Substitutions in a nanobody against the SIS domain of RP505

The target was the SIS domain of the uncharacterized protein RP505 from Rickettsia prowazekii: IIEFLLSFKGRIILTGIGKSGYIARKIAASFSSTGMPSFYLHPAEASHGDLGMITRNDLVMMLSNSGETKELFNIIEYCNNSSIKIAAMTMNKNSTLAKRSDFLLKIPECQEASLIGTPTISSLIMLSLGDAIMTVIHEERGF

The starting nanobody, numbered sequentially rather than by an antibody scheme, was: DVQLQASGGGSVQAGGSLRLSCVASQNILEIGINGWYRQVPGSQRERVALIYRFFAFYAGSVEGRFTISRDNAKNSIYLQMNNLKPEDSAVYYCRASRGRNYWGQGTQVTVSS

A model of the two together, with the target as the first chain:
Amino acid sequence: IIEFLLSFKGRIILTGIGKSGYIARKIAASFSSTGMPSFYLHPAEASHGDLGMITRNDLVMMLSNSGETKELFNIIEYCNNSSIKIAAMTMNKNSTLAKRSDFLLKIPECQEASLIGTPTISSLIMLSLGDAIMTVIHEERGF
Amino acid sequence: DVQLQASGGGSVQAGGSLRLSCVASQNILEIGINGWYRQVPGSQRERVALIYRFFAFYAGSVEGRFTISRDNAKNSIYLQMNNLKPEDSAVYYCRASRGRNYWGQGTQVTVSS
């Protein structure tokens, strides 16, 4: 992913639903603030004709802990049929999303260590990974 | 000034393993972007593996075979290279970045078929 993004001249479209949607929005804003043109696309809005906005010059980064989020399947099929590259951010390397993607950003499975549960930890890891990508690309470009 | 000392190179047959080490003279490896690069004479230096905080990023050609790690107590980063191939032969350089770029002197890795 890093080598691809360093030479990449297109837009990064982030998508996800629910909590992953909030994370995708934050990452898109961070990418844009550092000169990586990016925006969020909601899966439901894509299904209502917004898929045509996605071109071969784009990278679609999809966030799904399970990698089986049904709301993403139409976007996955569209990108595959149109030869648009997909980057998957997921905990499940064997998922539909991971297997149908060009780049896998595997999130470690978080072991339960607190009474509150896993959603907070996985969300922090996804945000941290987005920040790490942004920081590495920015530094490697020599700003 | 910070100095990086790279070691662990050598000659090995294909399928073998080597572990590269890079020791920093000061504690700069915890916060910055650190990594391993390699260069074959006449070619540009290629990124092999980067580590930033808890995340590692690998070149596609080495993913699944190489592992980068950091030991903050020893001011060191490592590159474990498994299932080596002749195309992995190069001079390997470590890098630390914390506002400035610091490079090690390089260590030769030679993989014979």

All structures and outcomes here were predicted computationally, and none was tested in the lab.

The first mutant, p.Phe55Trp + p.Phe57Met in CDR2, was predicted to impair binding. In the starting design, Phe55 lay against target Ile125, Ser128, Leu129 and Ala132, while Phe57 covered target Ile2, Leu129 and Ile133. This helical surface was mostly nonpolar, a natural partner for aromatic rings. The mutant could not be placed reliably on the target, so there were no new contacts to interpret, and neither substitution could be blamed alone. The starting design remained the baseline.

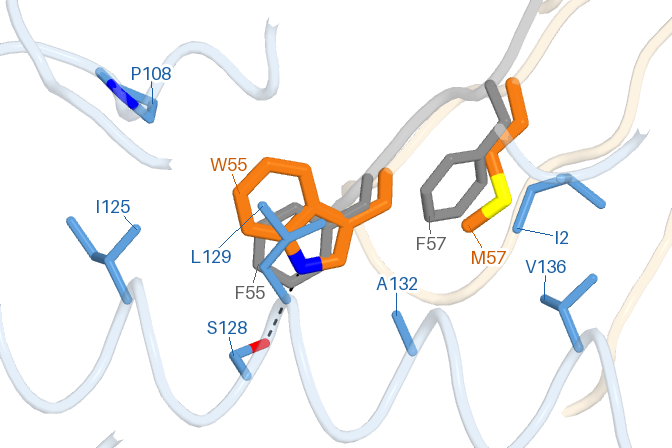
The binder's p.Phe55Trp + p.Phe57Met is shown with old side chains in gray, new ones in orange, and target residues including Ile2, Ser128 and Leu129 in blue. Only one of the repeated predictions is pictured each time, with dashes for its possible hydrogen bonds; some don't hold up in repeat predictions, and the text doesn't count them.

Next, p.Leu50Ala in CDR2 was predicted to impair binding severely and was dropped. Leu50 had rested against target Glu140, which also formed a hydrogen bond with binder Tyr37 and salt bridges with binder Arg47 and Arg95. With alanine, no dependable complex emerged. A lone methyl group probably left a gap beside this polar network.

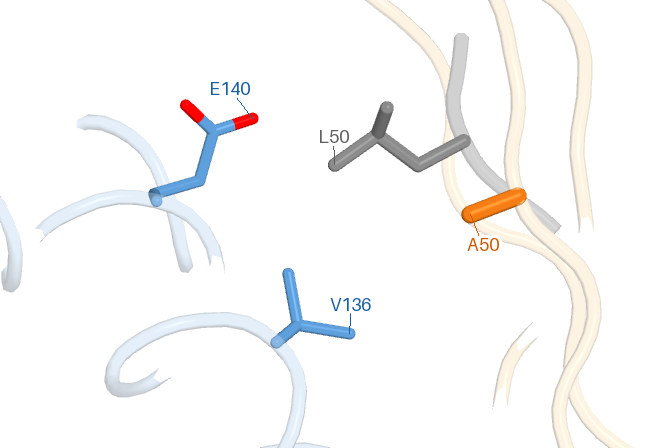
The binder's p.Leu50Ala is shown beside target Val136 and Glu140.

In CDR3, p.Ser97Lys was predicted to improve binding. Serine had made a hydrogen bond to target Glu139, whereas lysine laid its longer side chain against that residue. No salt bridge appeared at this stage, but a positive charge plausibly suited the acidic patch formed by target Glu139 and Glu140. This mutant became the baseline.

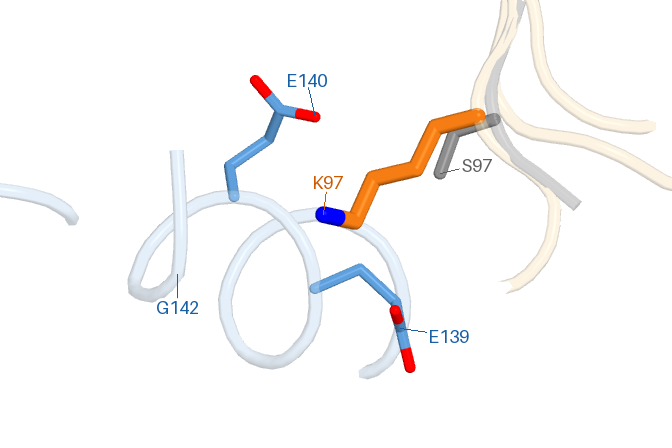
The binder's p.Ser97Lys is shown with target Glu139, Glu140 and Gly142.

Combining p.Phe55Leu + p.Lys97Trp was predicted to impair binding greatly, so neither was kept. The pair removed both the ring lying along target Ile125 to Ala132 and the positive charge beside target Glu139. The new arrangement was too uncertain to read, and either loss, or the bulk of tryptophan, could have been responsible.

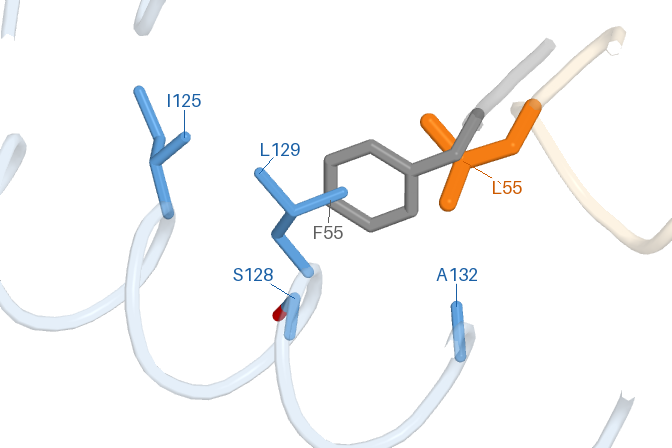
The binder's p.Phe55Leu is shown with target Ile125, Ser128, Leu129 and Ala132.

On its own, p.Phe55Val was predicted to impair binding. Valine still touched target Leu129 and Ala132 but no longer reached Ile125 or Ser128. Elsewhere, binder Phe57 picked up target Ala132, and binder Leu50 lost contact with target Glu140. The short, branched side chain apparently covered too little of the helix, and the baseline kept Phe55.

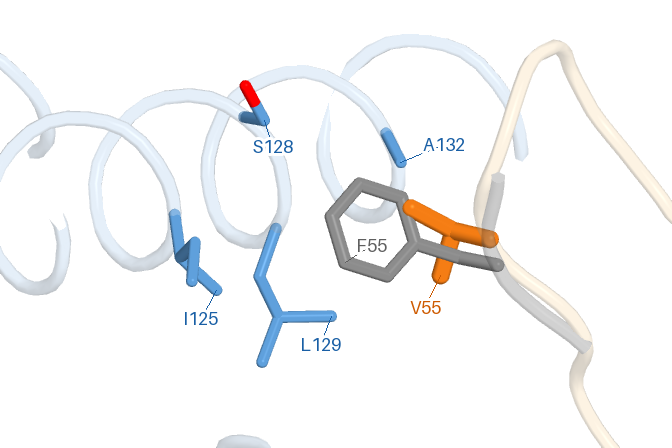
Target Ile125, Ser128, Leu129 and Ala132 are drawn around the binder's p.Phe55Val.

The triple mutant p.Tyr52Val + p.Phe57Tyr + p.Lys97Gln was predicted to impair binding sharply and was discarded. Tyr52 in CDR2 had spanned target Ala132, Thr135 and Val136, a stretch that valine would struggle to cover. The other substitutions added a hydroxyl to the ring facing target Ile2, Leu129 and Ile133, and removed the charge near target Glu139. Each was a plausible liability, but no trustworthy binding geometry was available to tell them apart.

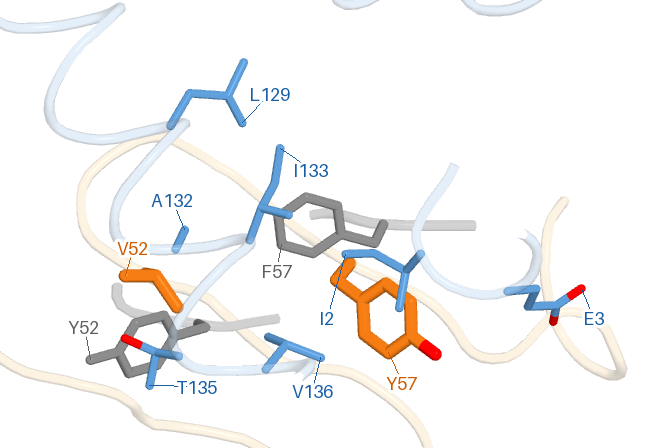
The binder's p.Tyr52Val + p.Phe57Tyr is shown with target residues including Ile2, Leu129, Ala132 and Val136.

With p.Leu50Ile + p.Phe55Leu, binding was predicted to be heavily impaired, and the baseline stood. Isoleucine preserved the contact with target Glu140, but Leu55 only grazed target Ala132, giving up most of the surface that phenylalanine had covered. Binder Phe54 gained a contact with target Ser128, while binder Arg47 lost its salt bridge to target Glu3. The poorer packing at position 55 looked the likelier cause, although the pair did not isolate it.

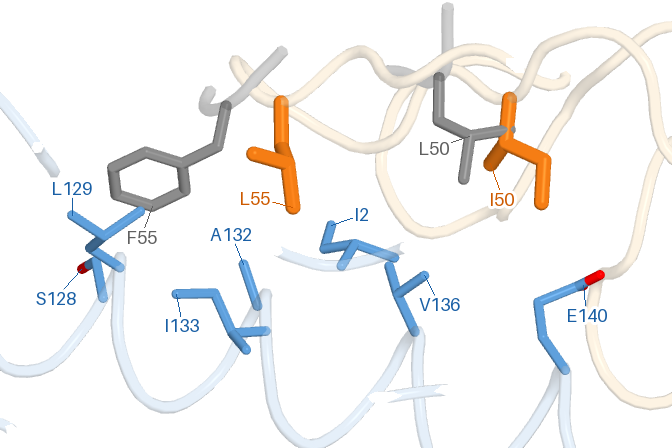
The binder's p.Leu50Ile + p.Phe55Leu is shown with target residues including Ser128, Ala132 and Glu140.

The pair p.Tyr52Phe + p.Phe57Ile was predicted to impair binding by a wide margin and was set aside. One substitution took the hydroxyl from the ring over target Ala132, Thr135 and Val136, and the other replaced the ring against target Ile2, Leu129 and Ile133 with a branched chain. The nanobody's position became uncertain. Both new residues were hydrophobic, which suggested that hydrophobicity alone was not enough here.

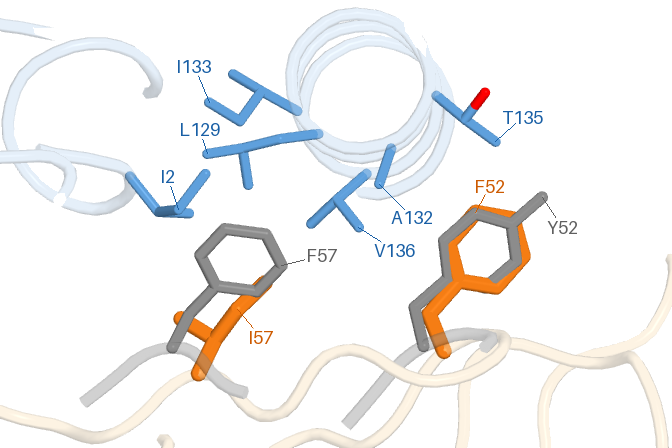
The binder's p.Tyr52Phe + p.Phe57Ile is shown with target residues including Ile2, Ile133, Thr135 and Val136.

The single substitution p.Leu50Asn was predicted to impair binding. Asparagine made a hydrogen bond to target Glu140, but the binder's framework Arg47 lost its salt bridges to target Glu3 and Glu140, and binder Tyr52 came away from target Val136. New packing by binder Tyr37, Arg47 and Phe57 did not make up the difference. Taken with the alanine result, this suggested that leucine's nonpolar bulk supported the surrounding interactions. Leu50 stayed.

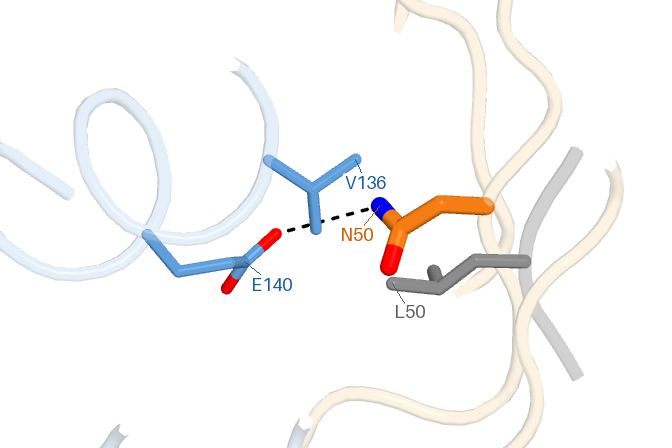
Target Val136 and Glu140 are drawn beside the binder's p.Leu50Asn.

For p.Phe54Thr + p.Lys97Glu, the prediction was impaired binding, so both were dropped. Neither residue at CDR2 position 54 touched the target consistently, whereas Glu97 put a negative charge close to target Glu139. Binder Arg47 also lost its salt bridge to target Glu3, although binder Phe57 and Asn101 gained contacts with target Val136 and Phe143, respectively. Charge repulsion was the simplest explanation, but Glu97 was not tried alone.

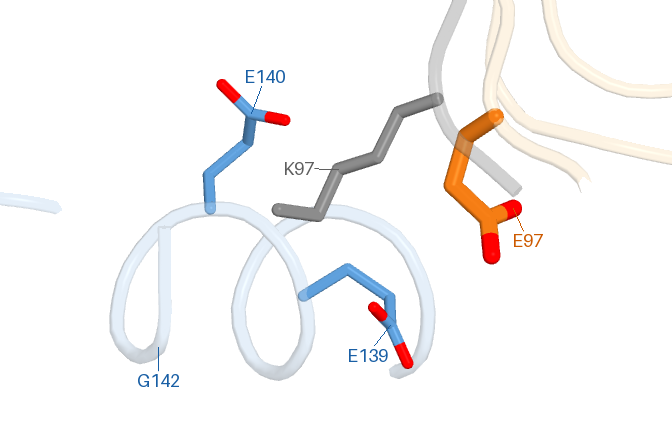
The binder's p.Lys97Glu is shown with target Glu139, Glu140 and Gly142.

Introducing p.Phe57Arg was predicted to impair binding drastically, and it was not retained. Phenylalanine had sat among target Ile2, Leu129 and Ile133, and the arginine mutant found no convincing fit. Those nonpolar side chains presumably offered nothing to offset the cost of burying a charge.

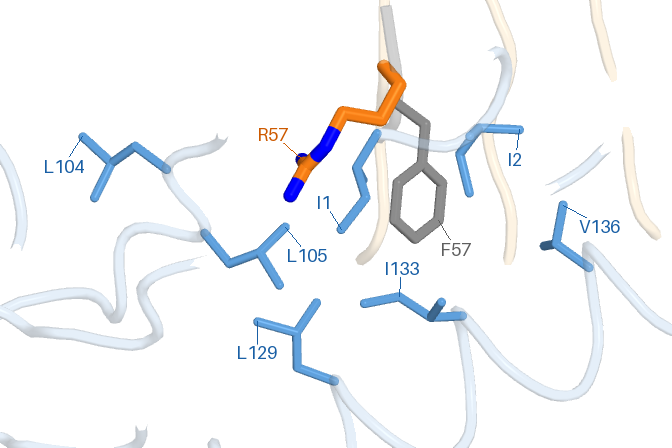
The binder's p.Phe57Arg is shown with target residues including Ile2, Leu129, Ile133 and Val136.

At the same position, p.Phe57Leu was also predicted to impair binding severely. Leucine kept the nonpolar character suited to target Ile2, Leu129 and Ile133, yet the complex could not be modelled with confidence. The patch therefore seemed to need the size and flat shape of phenylalanine, which remained in the baseline.

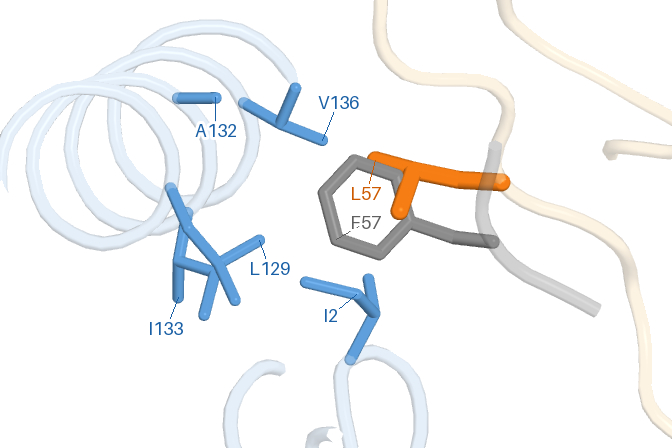
The binder's p.Phe57Leu is shown with target Ile2, Leu129, Ala132, Ile133 and Val136.

The mutant p.Phe54Val was predicted to leave binding essentially unchanged and was not carried forward. Neither side chain made a lasting contact with the target. That probably explained why valine was tolerated here but not at neighbouring position 55.

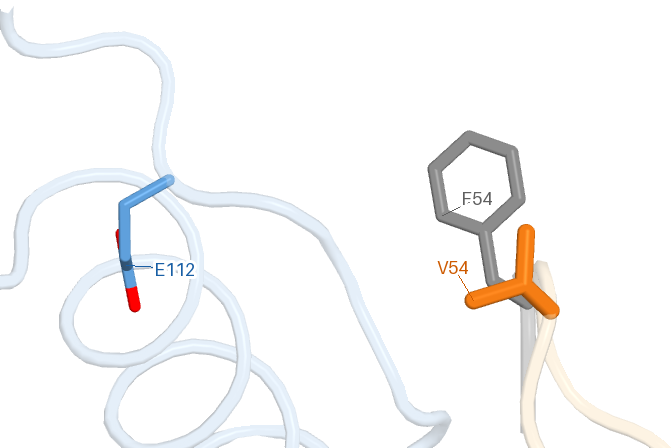
The binder's p.Phe54Val is shown with target Glu112.

Together, p.Ile33Val + p.Arg100Gln were predicted to improve binding. In CDR1, Val33 kept isoleucine's contacts with target Val136 and Glu139 but gave up Thr135. Position 100 in CDR3 had no stable contact before or after. Meanwhile, binder Phe57 extended onto target Ala132 and Val136, and binder Lys97 gained a hydrogen bond to the backbone of target Glu139. The smaller valine may have let the nanobody settle closer, though an effect of removing the arginine could not be excluded. Both substitutions joined Lys97 in the baseline.

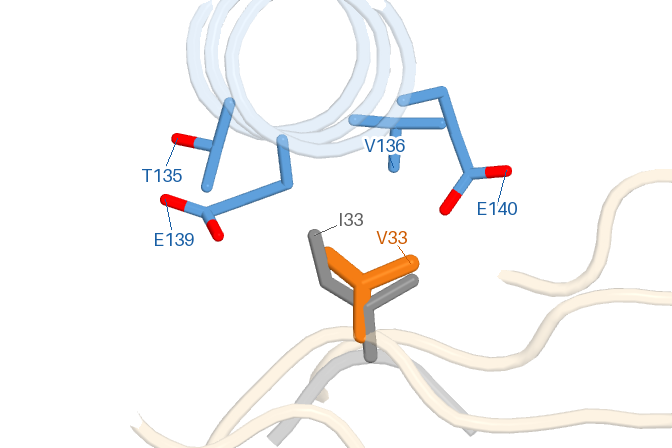
The binder's p.Ile33Val is shown with target Thr135, Val136, Glu139 and Glu140.

The combination p.Ile31Lys + p.Phe54Ile + p.Phe55Trp was predicted to improve binding, and it became the new baseline. Positions 31, in CDR1, and 54 made no persistent target contact in either form. Phe55 had by then been touching target Ser128, Leu129 and Ala132. Tryptophan kept these, reached target Pro108 and Ile125, and formed a hydrogen bond with Ser128.

A broader ring with a hydrogen bond donor suited this mostly nonpolar patch with its embedded serine, making Trp55 the likeliest contributor, though it was never tried alone. In hindsight, this cast suspicion on Met57 in the first mutant, even if the backgrounds differed.

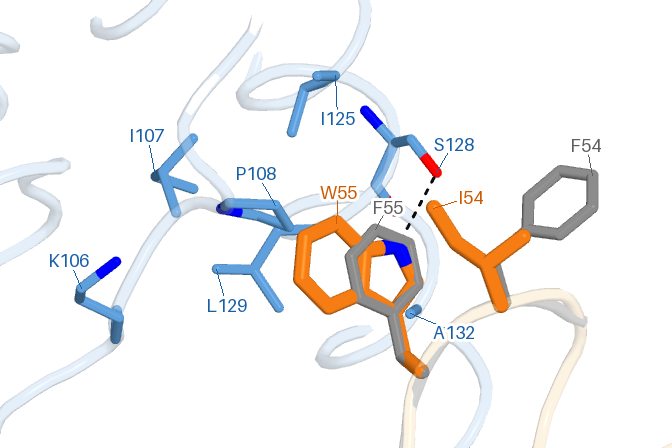
The binder's p.Phe54Ile + p.Phe55Trp is shown with target residues including Pro108, Ile125, Ser128 and Leu129.

With p.Arg53Gln + p.Ala56Lys + p.Asn101Gln, predicted binding stayed about the same, and the baseline was kept. Arg53 in CDR2 had formed a salt bridge with target Asp131, while glutamine merely brushed target Ser128. Position 56 did not engage the target steadily, and position 101 in CDR3 skimmed target Phe143 either way. The salt bridge seemed dispensable, unless the other substitutions had masked its loss.

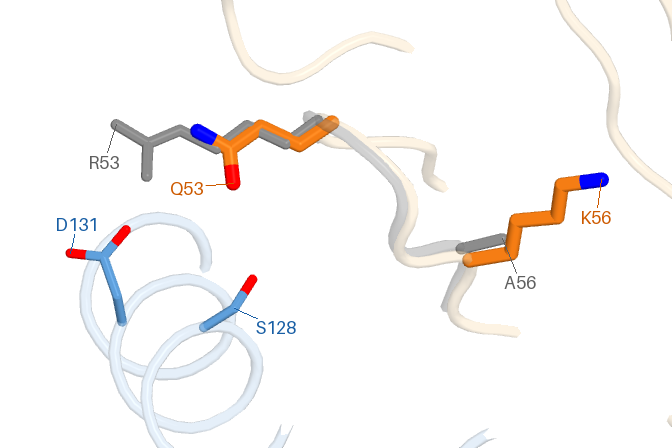
The binder's p.Arg53Gln + p.Ala56Lys is shown with target Ser128 and Asp131.

Tried alone, p.Arg53Gln was likewise predicted to make little difference to binding and was not adopted. The salt bridge gave way to glancing contacts with target Ser128 and Asp131, and binder Arg47 lost its packing against target Leu6. The charge pair evidently added little, perhaps because its attraction barely repaid the cost of displacing water.

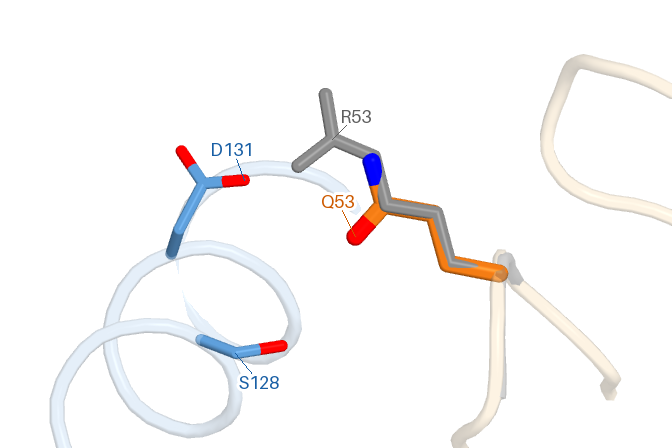
Target Ser128 and Asp131 are drawn beside the binder's p.Arg53Gln.

The mutant p.Arg53Lys + p.Trp55Ser + p.Asn101Ile was predicted to impair binding strongly and was rejected. Lys53 preserved the salt bridge to target Asp131, but Ser55 made only faint contact with target Ser128, Leu129 and Ala132, losing Pro108, Ile125 and the hydrogen bond. Position 101 lost its light touch on target Phe143, and binder Arg47 left target Leu6. Removal of the large ring was the most plausible cause, in line with the earlier valine result at position 55.

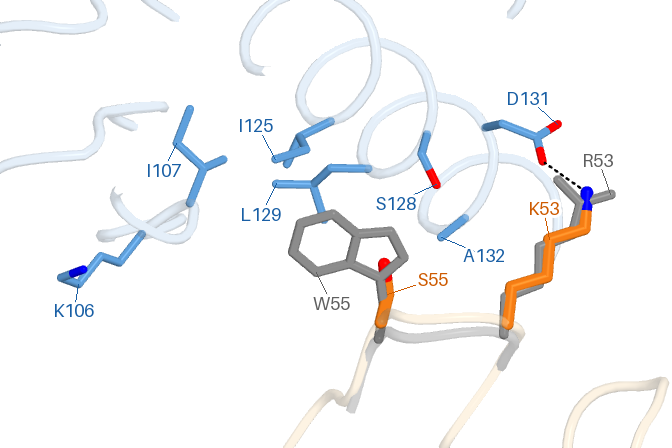
The binder's p.Arg53Lys + p.Trp55Ser is shown with target residues including Ile125, Ser128, Leu129 and Asp131.

The best design overall carried p.Ile31Lys + p.Ile33Val + p.Phe54Ile + p.Phe55Trp + p.Ser97Lys + p.Arg100Gln. It was predicted to bind far better than the starting nanobody, with moderate confidence in the modelled interface. Its sequence was: DVQLQASGGGSVQAGGSLRLSCVASQNILEKGVNGWYRQVPGSQRERVALIYRIWAFYAGSVEGRFTISRDNAKNSIYLQMNNLKPEDSAVYYCRAKRGQNYWGQGTQVTVSS

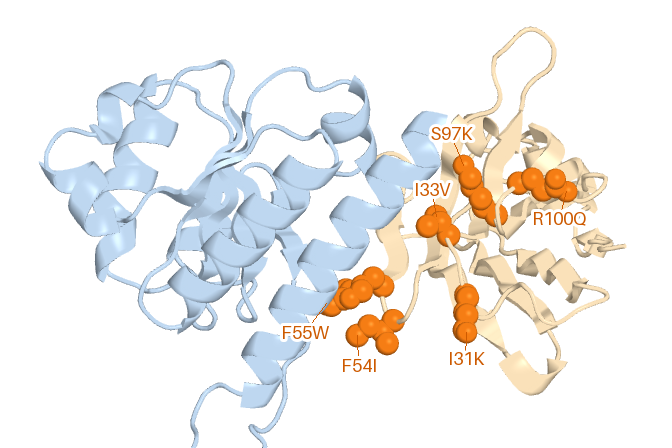
The whole final complex is shown with the target in pale blue, the binder in pale orange, and the side chains that differ from the start as orange spheres.

Overall, the predictions favored aromatic CDR2 residues over the target's nonpolar helical surface. That meant phenylalanine at 57 against target Ile2, Leu129 and Ile133, and a large ring at 55, with tryptophan reaching target Pro108 and bonding to Ser128. Binder Tyr52 and Val33 covered the area around target Val136, although neither position was varied alone.

At the target's acidic residues, the predictions favored positive and polar partners: binder Lys97 for Glu139, Arg47 for Glu3 and Glu140, and Arg95 and Tyr37 for Glu140, with Leu50 packed alongside. The roles of binder Arg47, Arg95 and Tyr37, and of framework Trp103 against target Phe143, rested on modelled contacts only. Binder positions 53 and 54 tolerated the single substitutions tried. The choices to avoid, as predicted, were smaller side chains at 55, charged or aliphatic replacements at 57, small or polar residues at 50 and, probably, a negative charge at 97.